User: The DUF393 domain-containing protein from Ruficoccus offers a mostly helical site of aromatic and aliphatic side chains, edged with arginines. How can a binder cover that greasy surface while accommodating the charges beside it?

The target sequence is: MTTRLQLSQPPARPLIIWDGDCRFCGRWVRRLRRLTGEEVDFAAYQELDTRFPEVEKKAFAEALHLIEPDGRVTRGAEAVFRSLRGVRPWSLGWSCYRRSRCFRRFSEALYRWVARNRGWLSRLTP

The starting 69-residue minibinder is: QLEIIRALIRLAKENGSPFAAMIAYFFAMYTLMQRLDDPEEEDEEEEEEIEELRRLMEEAAELILRFAD

Computed backbone of the complex, before any changes:
């Protein structure tokens, strides 16, 4: 579920934080950026220094995070769907995530599986 | 590809299977995301395929929402 934090340095726009040392992650972030356009900012967690001490650095390496100006923090598949809630037809994914327990559990399991296997998946997907 | 996605949607409808609908959704999503890597193509066939992928993705999502109810 979503967590709302009192951020010392809230972002001006929704901000996706990703692992800048992960080439596989970078390819997917480029694709995601094309879909979101200027509505969402992106930053590698390695570039953030101590900006978000409320979230452990290790957490950013484990999954993609979305931090919003009001302090809402989401991660994993939730963060992906939530970042795309304004982009058709991708907005239906956020509706499915919110309304279907089955879809929610499946998409987070798939996300975790992909994250665990990103090394060899990187070789299979150009 | 599209045939696999279409088959999964048919299976979801016939069996009331949320799993088939979810797999169809993610296959359509994955295929669409990969098309974002390509430079703009001049191929009308690819444009038609992209539009069909969007439609199939929407159809799968609607089935997922229906099964959630």
């Amino acid at each position: 579920m979503t967590t709302r934090l009192q951020l010392s340095q809230p972002p001006a726009r929704p901000l996706i934080i990703w692992d800048g040392d992960c080439r596989f992650c970078g390819r997917w972030v480029r694709r995601l950026r094309r879909l979101t356009g200027e509505e969402v900012d992106f930053a590698a967690y390695q570039e953030l220094d101590t900006r978000f001490p409320e979230v452990e650095k290790k957490a950013f390496a484990e999954a993609l995070h979305l931090i919003e100006p009001d302090g809402r923090v989401t991660r994993g598949a939730e963060a992906v769907f939530r970042s795309l809630r304004g982009v058709r037809p991708w907005s239906l994914g956020w509706s499915c995530y919110r309304r279907s327990r089955c879809f929610r559990r499946f998409s987070e399991a798939l996300y975790r599986w992909v994250a665990r296997n990103r090394g060899w998946l990187s070789r299979l997907t150009p | 590809q599209l045939e696999i996605i279409r088959a999964l949607i048919r299976l979801a409808k016939e069996n009331g299977s949320p799993f088939a609908a979810m797999i169809a959704y993610f296959f359509a999503m994955y295929t669409l995301m990969q098309r974002l890597d390509d430079p703009e193509e001049e191929d009308e066939e690819e444009e038609e395929e992209i539009e069909e992928l969007r439609r199939l993705m929407e159809e799968a999502a609607e089935l997922i929402l229906r099964f959630a109810d």

Advisor: It starts by laying helices 2 and 3 across the site. Each trial mutates the incumbent, the best binder so far. All structures and binding outcomes here are predicted, not measured.

User: The first trial is A68Y, in helix 3, where alanine touches the target's Ser100. Would this variant outcompete the incumbent?

Advisor: No, it is predicted to lose. Tyrosine reaches the target's Arg99 as well, while the binder's Glu58 loses its salt bridge to target Arg88. The bulky ring may shift the helix.

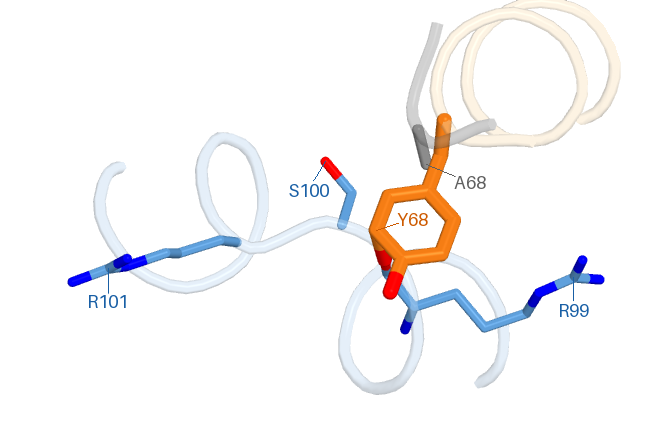
A68Y near target Arg99, Ser100 and Arg101, with the old side chain gray, the new one orange and target residues blue. In every panel, a dashed line is a polar contact in that particular model; the discussion ignores those that don't recur across predictions.

User: In helix 2, Leu32 touches the target's Trp90; in helix 3, Glu58 pairs with its Arg88 and meets Pro89 and Leu92. Is L32V with E58Q expected to increase affinity?

Advisor: No change is expected. Valine still meets Trp90, and glutamine keeps only Leu92. The salt bridge therefore seems dispensable, and its loss is unlikely to explain the A68Y result.

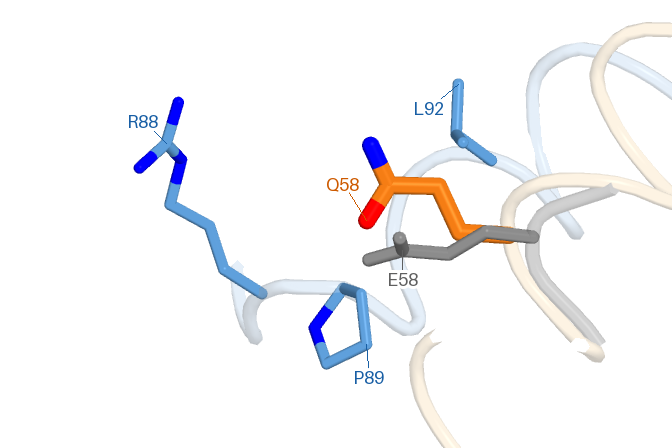
E58Q beside target Arg88, Pro89 and Leu92.

User: Leu36 in helix 2 touches the target's Leu35 and makes a backbone hydrogen bond with its Arg34; terminal Asp69 grazes its Arg99. Do L36Q and D69N make a stronger binder?

Advisor: No, it is predicted to bind about as well. Glutamine lies against Arg34 and Leu35 and hydrogen-bonds to the target's Arg31 backbone, perhaps an even trade. Asparagine still only grazes Arg99.

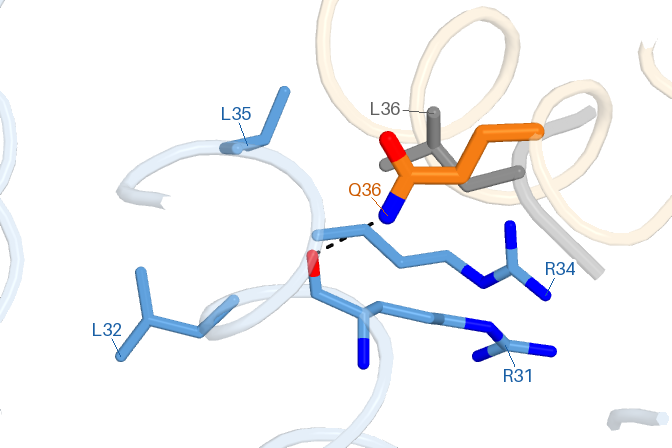
L36Q among target Arg31, Leu32, Arg34 and Leu35.

User: Tyr30 in helix 2 rests on the target's Trp28, and Arg54 in helix 3 on its Pro89. Do Y30A and R54H tighten or loosen binding?

Advisor: Neither, in the model. Histidine keeps Pro89, while alanine makes no lasting contact. Unless the mutations offset each other, the ring at 30 contributes little.

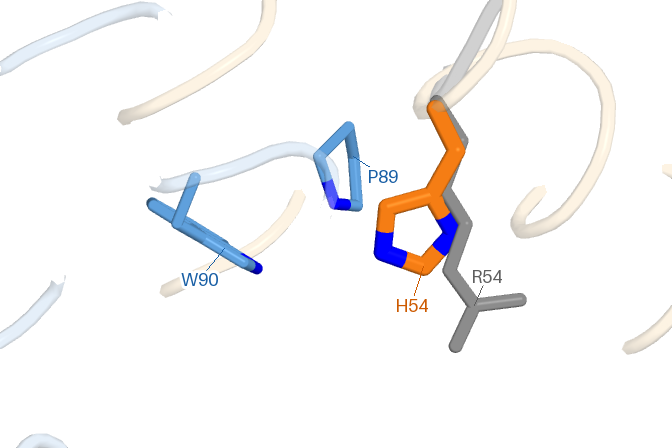
R54H near target Pro89 and Trp90.

User: Gln34 in helix 2 just brushes the target's Arg31. Hypothetically, would Q34W make binding worse or better?

Advisor: Neither is predicted, so the starting design remains the incumbent. Tryptophan reaches the target's Trp28, Arg31 and Pro126, but covering more of this edge apparently earns little.

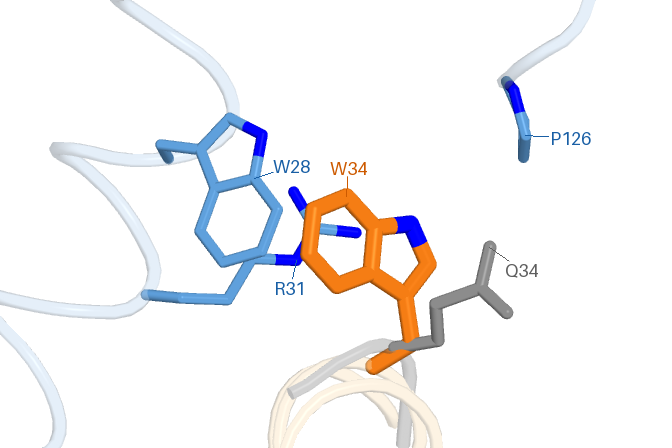
Q34W with target Trp28, Arg31 and Pro126.

User: Phe26 in helix 2 nestles among the target's Phe81, Phe103, Phe106, Ser107 and Leu110. Ile64 in helix 3 meets its Cys96 and Phe103. Would F26W with I64P outcompete the incumbent?

Advisor: No, it would plausibly lose, by the prediction. Tryptophan keeps those neighbors and hydrogen-bonds to Ser107. Proline only skims the target's Cys96 and Ser100, and the binder's Leu65 leaves target Arg99, though its Tyr25 and Met29 gain contacts. Helix disruption by proline is a likely cause, but neither mutation is tested alone.

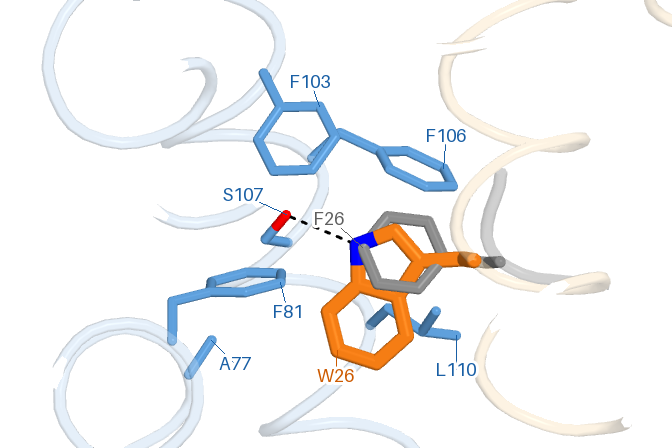
F26W amid target Ala77, Phe81, Phe103, Phe106, Ser107 and Leu110.

User: Is F26R, replacing that same enclosed phenylalanine, expected to increase affinity?

Advisor: No, a decrease is expected. The model cannot place this binder with confidence, so new contacts are unknown. Burying a charge in a largely nonpolar pocket is probably costly.

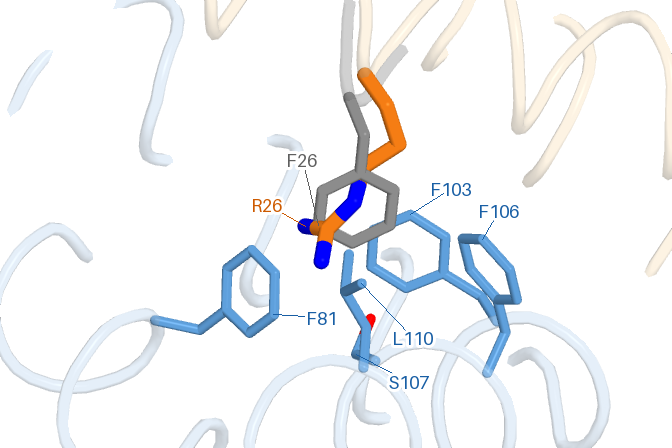
F26R with target Phe81, Phe103, Phe106, Ser107 and Leu110.

User: Back to Arg54, against the target's Pro89. Is R54T a stronger binder?

Advisor: Yes, it is predicted to be stronger and becomes the incumbent. Threonine touches the same proline, so contacts don't explain the gain. Losing positive charge near the target's Arg88 might help, but mostly neutral histidine brought no gain alongside Y30A.

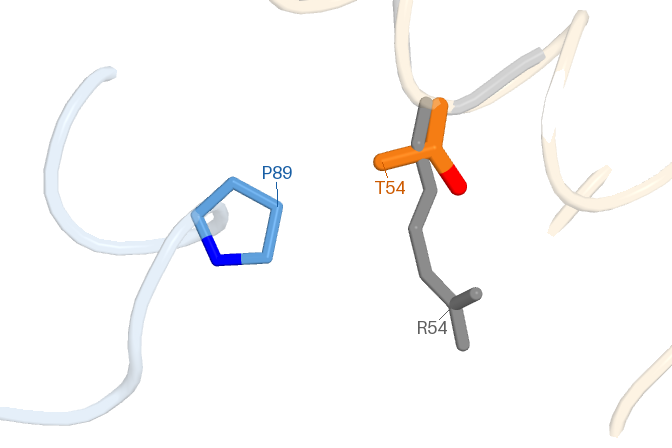
R54T beside target Pro89.

User: Pro18 in helix 2 has no regular partner on the target. Does P18L bind more tightly or more loosely?

Advisor: Neither; predicted binding is about the same. Leucine reaches the target's Cys102 as the binder's Met22 lets go of it, and its Tyr25 picks up target Phe81. This looks more like rearrangement than gain.

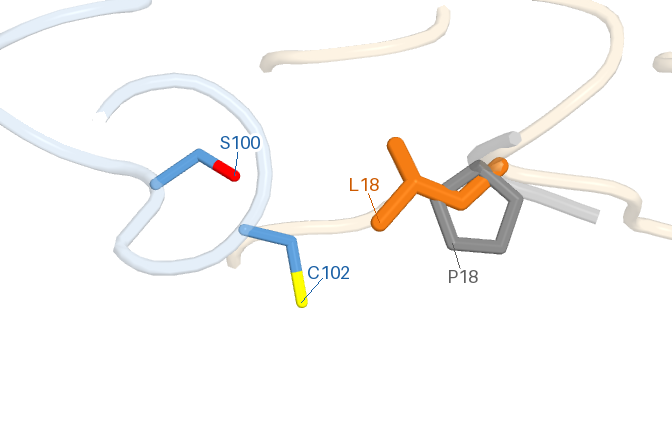
P18L near target Ser100 and Cys102.

User: Met57 in helix 3 touches the target's Trp90, and Asp69 skims its Arg99. Would M57Y with D69N be worse or better?

Advisor: Better, as modelled, and both carry forward. Tyrosine spans the target's Pro89 and Trp90, and the binder's Tyr25 gains target Phe81 and Gly93. Asn69 remains marginal. A flat ring suits proline and tryptophan surfaces, making tyrosine the likelier contributor, though this trial cannot separate the two.

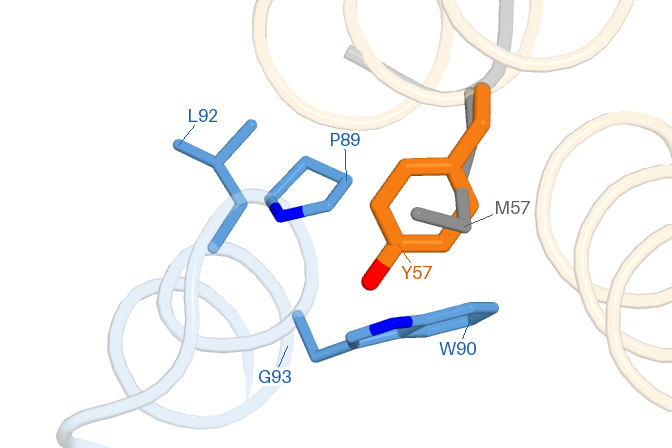
M57Y with target Pro89, Trp90, Leu92 and Gly93.

User: Tyr25 in helix 2 now meets the target's Phe81, Gly93 and Phe103, while Ile64 meets its Cys96 and Phe103. Would Y25K with I64R outcompete the incumbent?

Advisor: No, it is predicted to lose by a wide margin, and no reliable bound arrangement emerges. Both mutations put positive charge against nonpolar surface, probably at a steep cost in lost hydration, but their shares are unknown.

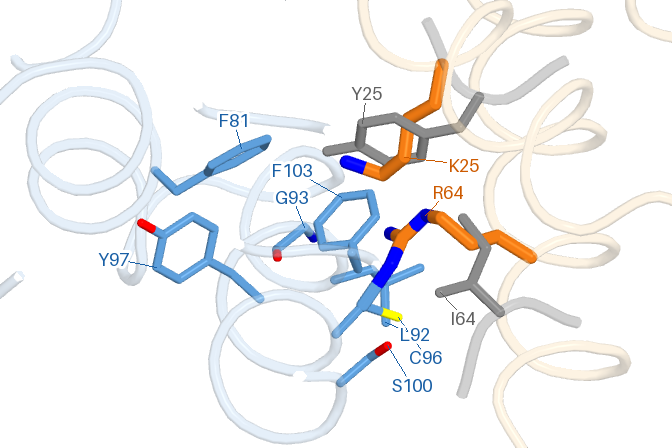
I64R and Y25K with target Phe81, Leu92, Gly93, Cys96, Tyr97, Ser100 and Phe103.

User: Is Y25G alone, removing the ring from those same partners, expected to increase affinity?

Advisor: No, a decrease is expected. Glycine holds no contact, and a new hydrogen bond from the binder's Tyr57 to the target's Gly93 backbone doesn't compensate. The ring probably fills needed space, and glycine may also loosen the helix.

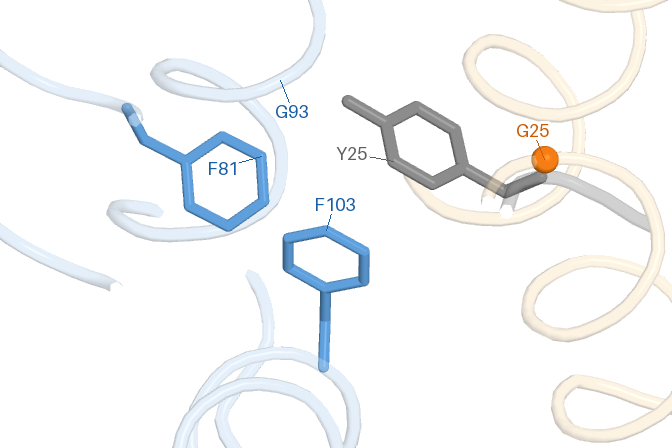
Y25G near target Phe81, Gly93 and Phe103.

User: Neither Ile4 in helix 1 nor Glu48 in helix 3 keeps contact with the target. Do I4E and E48R make a stronger binder?

Advisor: Yes, the prediction is stronger, and both join the incumbent. Neither new residue engages the target, although the binder's Phe19 now meets target Phe106. An effect through the binder's own fold is possible, but the contacts reveal neither the cause nor which mutation matters.

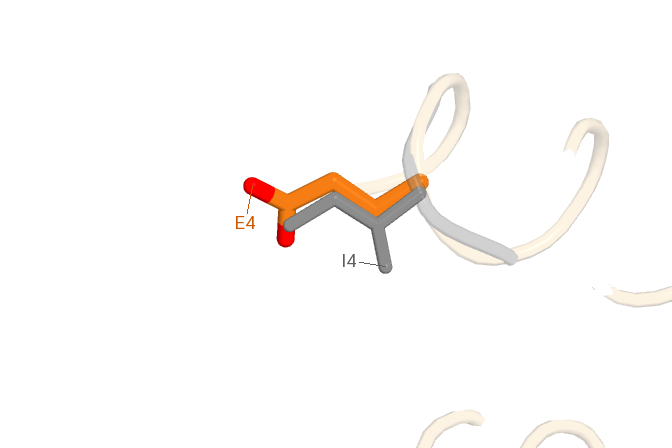
I4E, with no target residue close enough to draw.

User: In helix 2, Phe19 touches the target's Phe106 and Tyr30 its Trp28. With F19L and Y30N, is binding tighter or looser?

Advisor: Neither, by the prediction, so the incumbent stays. Leucine keeps Phe106, while asparagine lets go of Trp28. As with Y30A, that ring seems expendable.

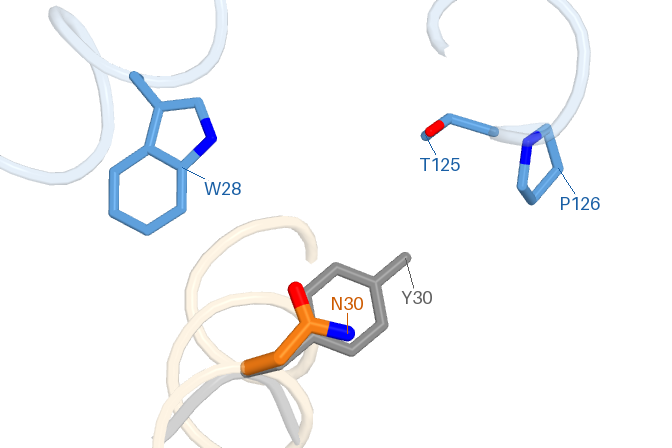
Y30N near target Trp28, Thr125 and Pro126.

User: Tyr57 covers the target's Pro89 and Trp90. Would reverting it with Y57M make binding worse or better?

Advisor: Worse, in the model. Methionine keeps only Trp90, and the binder's Tyr25 loses target Phe81 and Gly93. Since Asn69 stays, this isolates the benefit of Tyr57, which may partly come from positioning Tyr25.

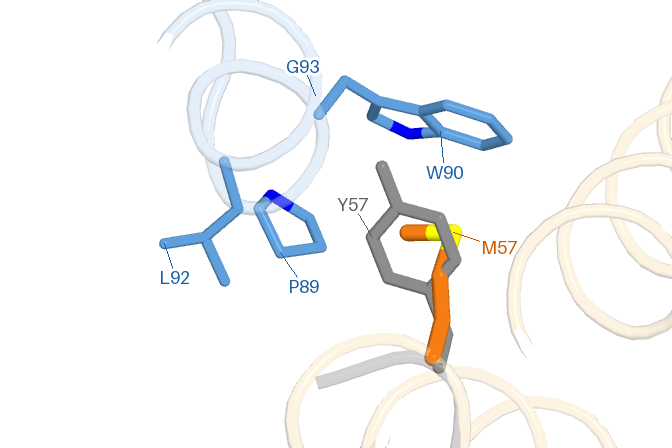
Y57M with target Pro89, Trp90, Leu92 and Gly93.

User: Ile23 in helix 2 brushes the target's Phe106, and Tyr57 still covers its Pro89 and Trp90. Would I23L with Y57V outcompete the incumbent?

Advisor: No, a loss is predicted. Leucine stays peripheral, and valine keeps only Pro89. The binder's Tyr25 trades its packing against target Phe81 and Gly93 for a hydrogen bond to the Gly93 backbone. Its Asp37 gains a salt bridge to target Arg34, while its Leu36 leaves target Leu35. Given Y57M, the missing ring is the likelier cause.

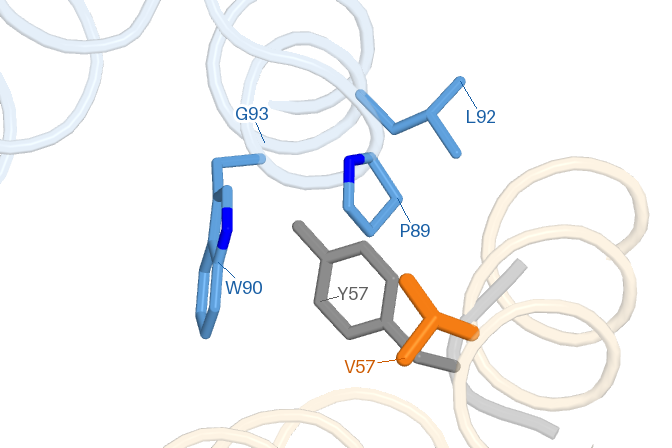
Y57V with target Pro89, Trp90, Leu92 and Gly93.

User: Which design comes out best, and what does this target want?

Advisor: The incumbent with I4E, E48R, R54T, M57Y and D69N, predicted to bind far better than the start through a confidently modelled interface.

Its sequence is: QLEEIRALIRLAKENGSPFAAMIAYFFAMYTLMQRLDDPEEEDEEEEREIEELTRLYEEAAELILRFAN

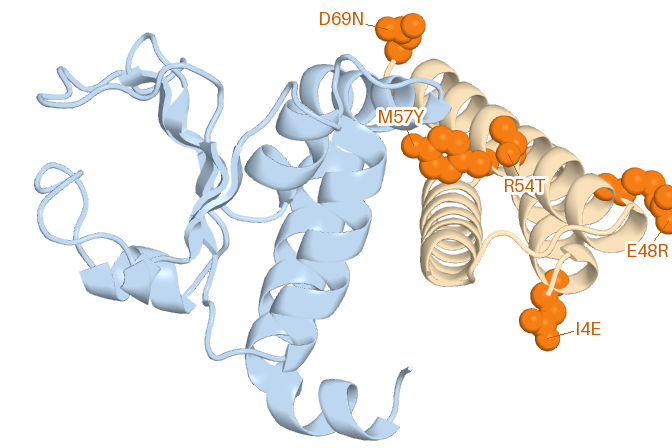
The whole final complex, with the target pale blue, the binder pale orange and side chains differing from the start as orange spheres.

The predictions favor an aromatic core: the binder's Phe26 in the pocket around target Phe81, Phe103 and Phe106, Tyr25 against Phe81, Gly93 and Phe103, and Tyr57 across Pro89 and Trp90. Nonpolar Ile64 covers the target's Cys96 and Phe103. The binder's Met22, Met29, Met33, Ala61 and Leu65 extend the hydrophobic face, and its Asp37 pairs with target Arg31, though these go untested.

Threonine is favored at binder position 54, as is the Glu4 and Arg48 combination, for unclear reasons. Positions 18, 19, 30, 32, 34, 36 and 58 appear tolerant of the substitutions tried. The predictions argue against charge in the core, removing the rings at 25 or 57, tyrosine at 68 and, less certainly, proline at 64.